Substitutions in a minibinder against a Sphingobacterium DUF4240 protein

The surface that the binder covers on its target, a DUF4240 domain-containing protein from Sphingobacterium, is strongly acidic. Glutamates and aspartates line its helices, with valines among them and tyrosines in the neighbouring loops. The binder is a helical minibinder of 94 residues. The structures and binding outcomes described here are all computed predictions, with no affinity measurements behind them.

Target sequence: MKDIEISEWFWSVINNANLNRDTLRELLDNFSKDELIRFQEEFVDASVELQEAPFTDYMEESEDGIEDIANWIVSNGKAFYFHILNNPGEIPNSVNDFTDQILYGIADEVCVEKYGESTGVY

Starting binder sequence: SLERLQRRANHDRKKIERFKRILQEARDAKAAGDTKAYNFARSRVRKHARQAFGPKVVDAPGVTDADVVSLYQRVIRRIQAELARFEAQIAALQ

Co-folded model of the target and the binder:
């Protein structure tokens, strides 16, 4: 397992969102621009780790599907994320039924709404 | 770290190429009259535009397919800008 230094602050925000995009949006509405950028950076760092071998070997999906699965796993919180890192055979084949639970992109939406520009993180 | 930057830059390169490919698939399908392929590519373009701008923007009344493509191309440009920043940081460390 690679050393992924994702902060407890990040995981606390994710856990508080409870897989709900509107709840996350409300939490992030109180964030400064720098906090929104940092949140999006940590989200993408965690997600990108899952978008490489060997984890992609367990995903029978298109590149869009791979991204969705990775983002959904991050959205589930710290315990589930690290469980998957250690047990990649438990990666679901598809998350199409759970797209409302994918928390990716909310920080960027809030950043544009509040500060007039993107986080710049993808 | 250099490893993190390289990983993120590689991810951006793949994402840019994927997004460009989807748009080209839509154009090719339309030119060929392949409605099924066109609708599939179109839905992927809308998905990514919606992820970046939200449904209130992308699904608003009066928003055309051309408008959505314009938003989608803006996403590509944003990723290209991030990639350029990572490449500069990588060069500075080498």

Each mutant makes one change to the working design, the best binder so far, and is compared with it.

1. What does p.Lys47Tyr, in helix 2 of the binder, do? It is predicted to be harmless, and the working design stays as it is. The lysine forms a salt bridge with target Asp68, while the tyrosine hydrogen-bonds to that residue and rests against it, which may make up for the lost charge.

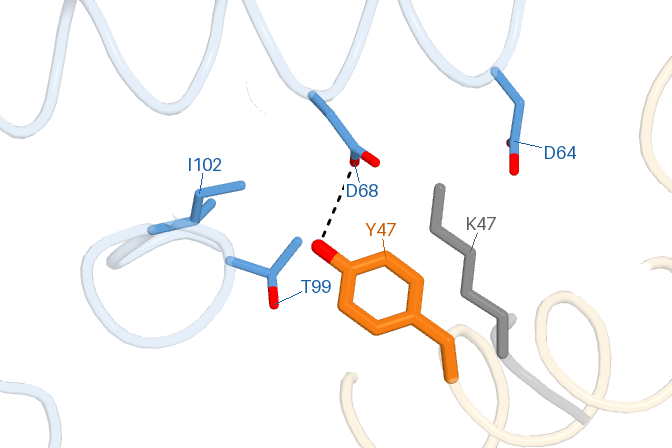
The p.Lys47Tyr change, with the old side chain in gray, the new one in orange, and target Asp64, Asp68, Thr99 and Ile102 in blue. In every panel, a dashed line is a polar contact in that particular model; the text counts only contacts that most of the models share.

2. How does p.Arg4Thr, near the start of helix 1, fare? Predicted binding is reduced, so the arginine stays. It forms salt bridges with target Glu41 and Asp45, whereas threonine only grazes target Met1. A short, neutral side chain seems unable to hold this acidic patch.

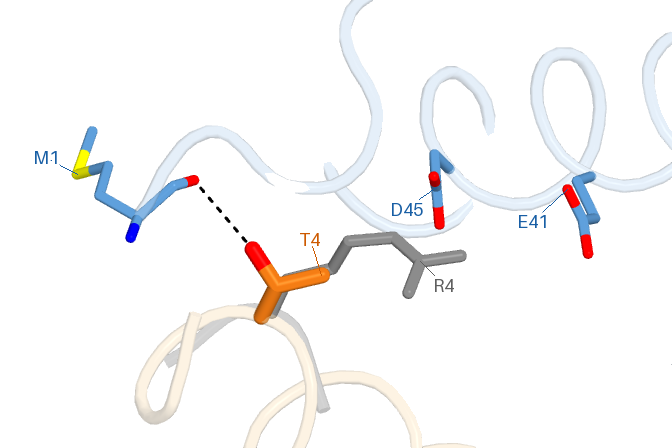
The p.Arg4Thr change with target Met1, Glu41 and Asp45.

3. Further along helix 1, what follows from p.Arg21Asn? Predicted binding is unchanged, and the mutant is set aside. The salt bridge to target Glu63 disappears, and asparagine finds no lasting partner. Binder Arg18 now pairs with Glu63, possibly covering the loss.

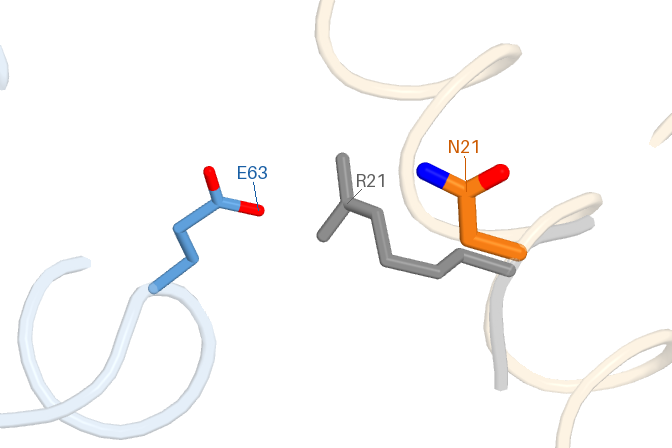
The p.Arg21Asn change with target Glu63.

4. What happens when p.Ile22Thr puts a small polar residue into helix 1? The change is predicted to be harmless but is not kept. Isoleucine only brushes target Asp64 and threonine makes no steady contact, so there is probably little to lose. Binder Arg18 gains a hydrogen bond to the backbone of target Glu63.

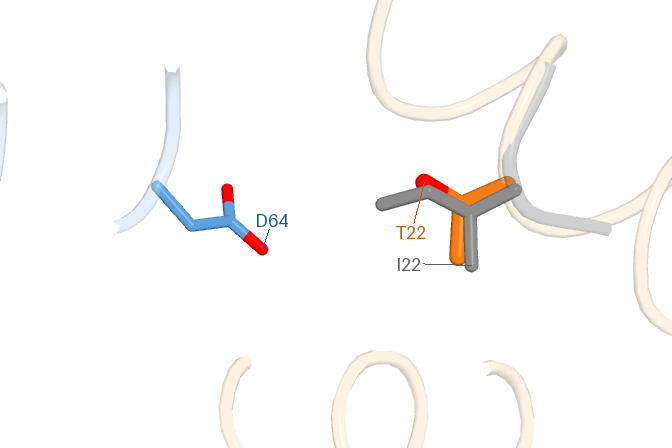
The p.Ile22Thr change with target Asp64.

5. What is the effect of p.Val75Ala in helix 4? The modelled interface improves, and this mutant becomes the working design. Neither valine nor alanine touches the target consistently in this comparison, so the contacts do not explain the gain.

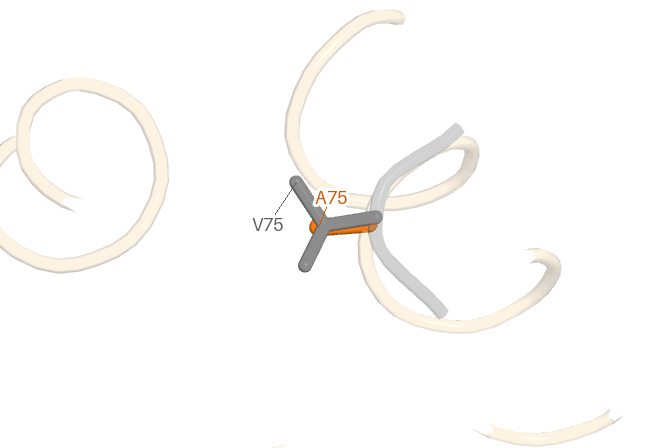
The p.Val75Ala change, with no target residue near enough to draw.

6. How does the charge reversal p.Arg78Glu, also in helix 4, turn out? It is predicted to be helpful and joins Ala75 in the working design. Arginine pairs with target Asp108 and lies against target Tyr122. Glutamate gives up the salt bridge, keeps the packing, and hydrogen-bonds to target Ser118 and Tyr122, whose hydroxyl groups plausibly suit a carboxylate.

Shifts elsewhere may contribute. Binder His11 moves its hydrogen bond from target Gln51 to the Tyr122 backbone, binder Arg18 bonds to the backbone of target Glu63, and binder Ala52 settles against Tyr122. Packing is lost between binder His48 and target Asp64, and between binder Glu82 and Tyr122.

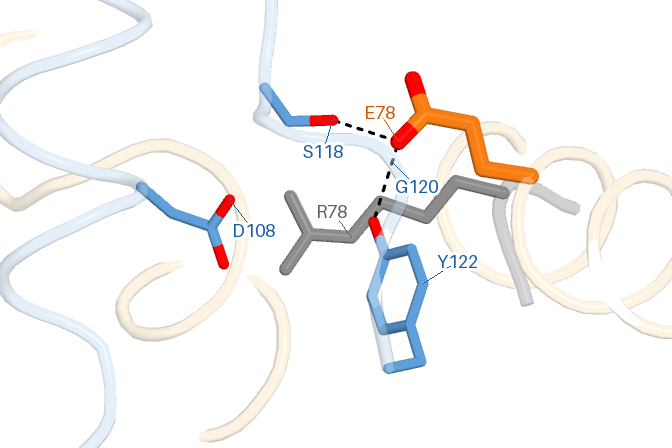
The p.Arg78Glu change with target Asp108, Ser118, Gly120 and Tyr122.

7. What comes of removing a helix 4 charge with p.Glu82Gln? Predicted binding is unchanged, and Glu82 stays. Glutamine still packs against target Val121 and bonds to the backbone of target Tyr122, without placing a negative charge near target Glu41. Any relief may be offset as binder His11 and Lys15 lose their bonds to the Tyr122 backbone, although His11 regains target Gln51.

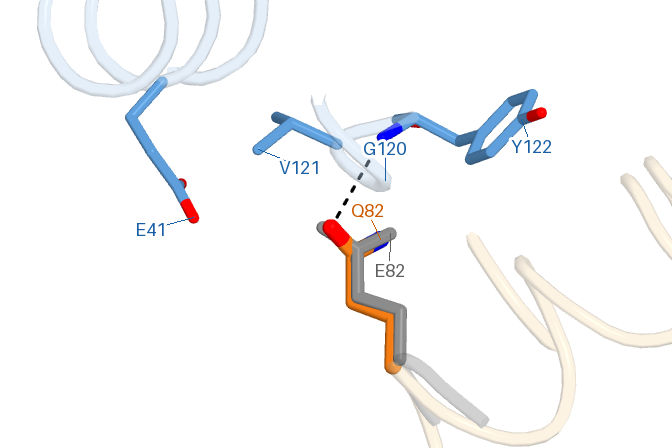
The p.Glu82Gln change with target Glu41, Gly120, Val121 and Tyr122.

8. Does the conservative p.Arg21Lys in helix 1 make a difference? It is predicted to be harmless, with no gain to carry forward. Lysine keeps the charge but loses the salt bridge to target Glu63. Together with the asparagine mutant, this suggests that the bridge is dispensable.

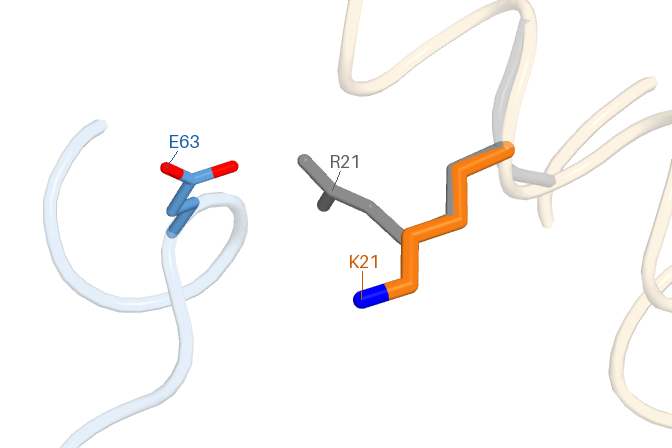
The p.Arg21Lys change with target Glu63.

9. What about the same exchange earlier in helix 1, p.Arg7Lys? The modelled interface holds level, and Arg7 remains. Arginine pairs with target Glu49 and lies against target Val48 and Glu52. Lysine loses the Val48 contact but adds a salt bridge to Glu52, apparently an even trade.

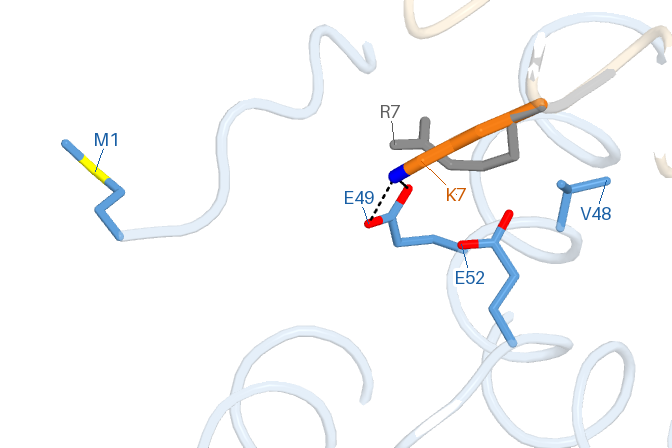
The p.Arg7Lys change with target Met1, Val48, Glu49 and Glu52.

10. How does the charge reversal p.Arg4Glu in helix 1 turn out? The modelled interface deteriorates sharply, and the mutant is dropped. The salt bridges to target Glu41 and Asp45 vanish, and the binder adopts a different pose, with its new glutamate near another acid, target Asp34. Threonine already suggests that losing the arginine is costly, and charge repulsion probably adds to that cost.

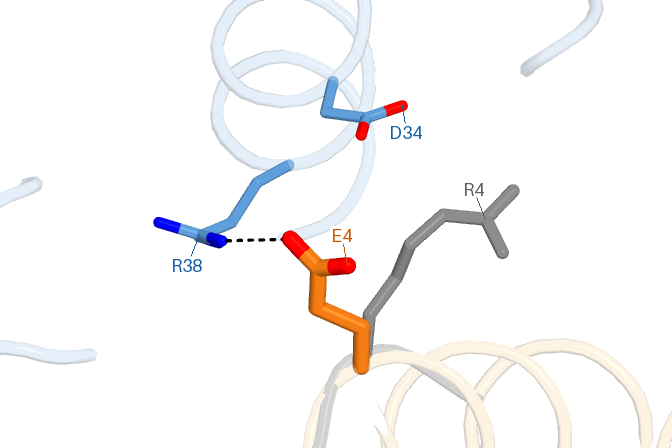
The p.Arg4Glu change, with the old binder laid onto the new pose, and target Asp34 and Arg38.

11. What does p.Pro55Ser do in helix 3? Predicted binding is unchanged, and the proline is retained. Its ring rests on target Glu109, while serine has no persistent contact, so this packing appears to contribute little.

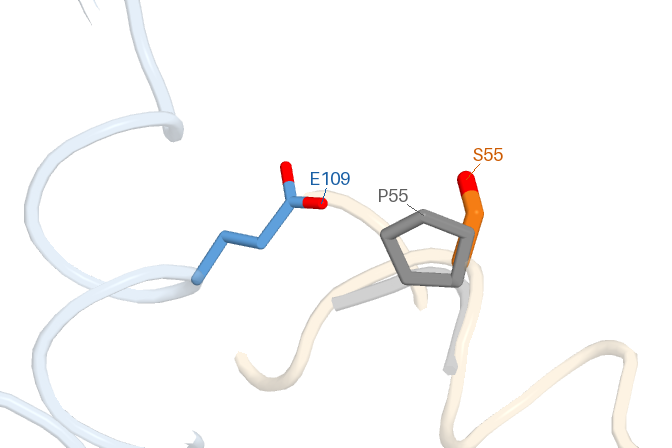
The p.Pro55Ser change with target Glu109.

12. How does the binder respond to p.Arg85Gln in helix 4? The change is predicted to be harmless and is not adopted. Arginine only skims target Gly120, and glutamine makes no regular contact. Binder Arg4 and Arg8 lose their salt bridges to target Glu41, but binder Glu82 also ceases to sit near that acid, so lost attraction and lost repulsion may balance.

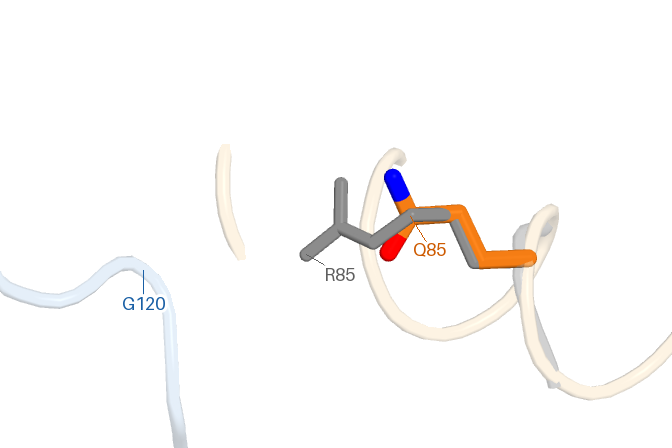
The p.Arg85Gln change with target Gly120.

13. What results from p.Glu3Lys at the beginning of helix 1? The modelled interface is about as good as before, so Glu3 stays. Glutamate has a glancing contact with target Met1. Lysine leans on target Asp3 without forming a salt bridge, which may be why the positive charge adds nothing.

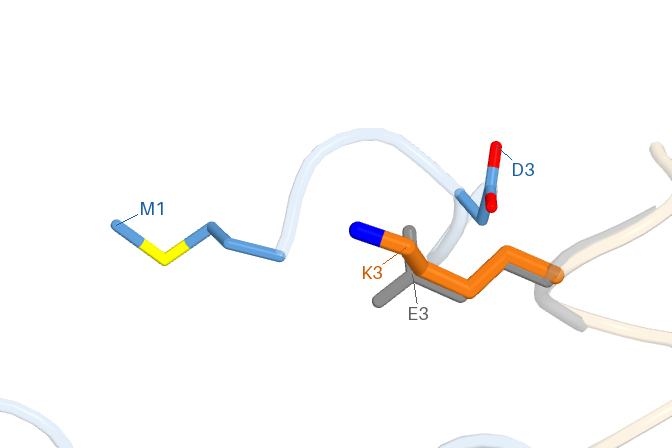
The p.Glu3Lys change with target Met1 and Asp3.

14. What happens when p.Gln51Glu adds an acid to helix 2? Predicted binding is unchanged, and the binder keeps its glutamine. The similarly shaped side chains both pack against target Tyr104. Glutamate also lies near target Glu67 and Asp68, and the contacts do not show why these like charges are tolerated.

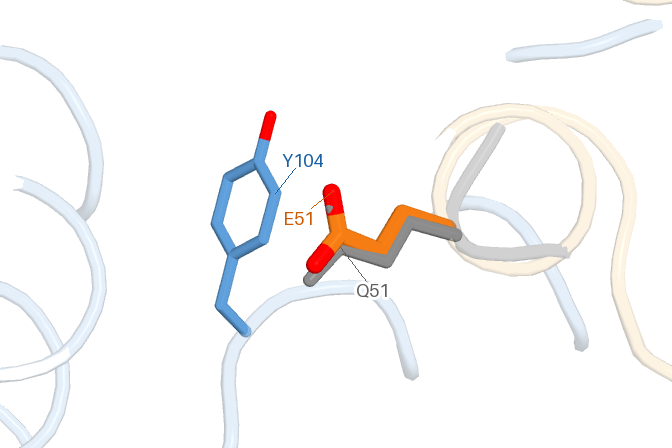
The p.Gln51Glu change with target Tyr104.

15. How does p.Arg8Val in helix 1 fare? It is predicted to be harmless, though it is not carried forward. Arginine bridges to target Glu41 and Asp45 and packs against target Val44, whereas valine scarcely reaches Asp45. Binder Arg4 also loses its bridge to Glu41, and binder Glu82 is no longer close to that acid. Perhaps the remaining pairing of Arg4 with Asp45 is enough to hold this patch.

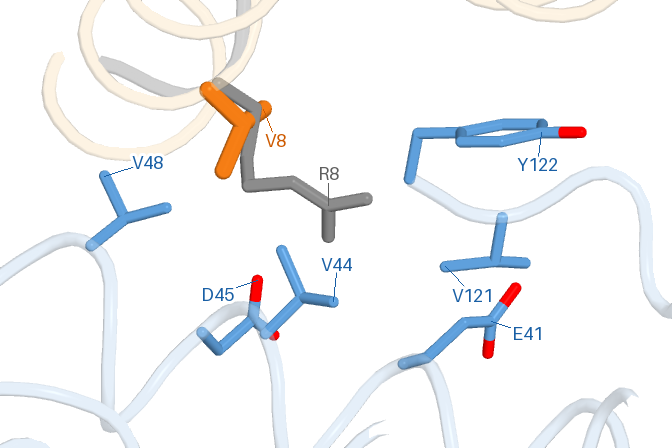
The p.Arg8Val change with target Glu41, Val44, Asp45, Val48, Val121 and Tyr122.

16. What is the effect of shortening a helix 4 acid with p.Glu82Asp? The modelled interface neither improves nor deteriorates, and the working design stands. Aspartate remains near target Glu41 but loses the packing against target Val121 and the bond to the backbone of target Tyr122, so those contacts seem optional.

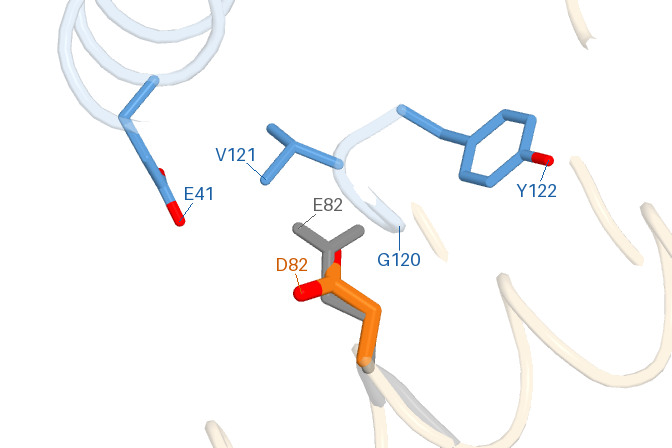
The p.Glu82Asp change with target Glu41, Gly120, Val121 and Tyr122.

17. Does p.Ile79Val in helix 4 make a difference? Predicted binding is unchanged, and Ile79 is retained. Both side chains pack against target Tyr122, so the smaller hydrophobic group appears sufficient. Elsewhere, binder Arg85 gains a hydrogen bond to the backbone of target Gly120, while binder Lys15 loses its bond to target Tyr104.

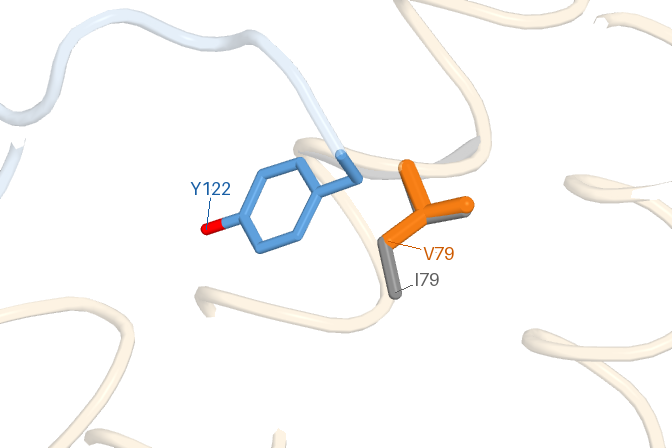
The p.Ile79Val change with target Tyr122.

The best design overall carries p.Val75Ala and p.Arg78Glu. Its predicted binding is greatly improved over the start, and its interface is modelled with confidence.

Final binder sequence: SLERLQRRANHDRKKIERFKRILQEARDAKAAGDTKAYNFARSRVRKHARQAFGPKVVDAPGVTDADVVSLYQRAIREIQAELARFEAQIAALQ

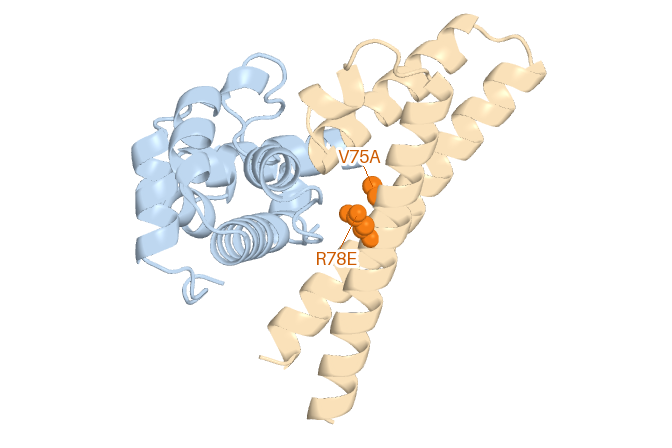
The final complex, with the target in pale blue, the binder in pale orange, and the side chains from p.Val75Ala and p.Arg78Glu as orange spheres.

The predictions favor a binder that meets the target's acidic helices with a positively charged face. The clearest requirement is arginine at binder position 4, opposite target Glu41 and Asp45. Binder Lys15, Arg18 and Arg44 form salt bridges in the patch around target Asp64 and Glu67, but no mutant tests them. Binder positions 7, 8, 21 and 47 tolerate the individual replacements tried, so a salt bridge alone does not mark a residue as essential.

Around target Ser118 and Tyr122, the predictions favor a hydrogen-bond acceptor, glutamate, at binder position 78, and either isoleucine or valine at 79. They prefer alanine to valine at binder position 75, which lies against Tyr122 in the final model. The main things to avoid are a short neutral residue or, above all, an acid at binder position 4, and the assumption that an acidic target favors positive charge everywhere.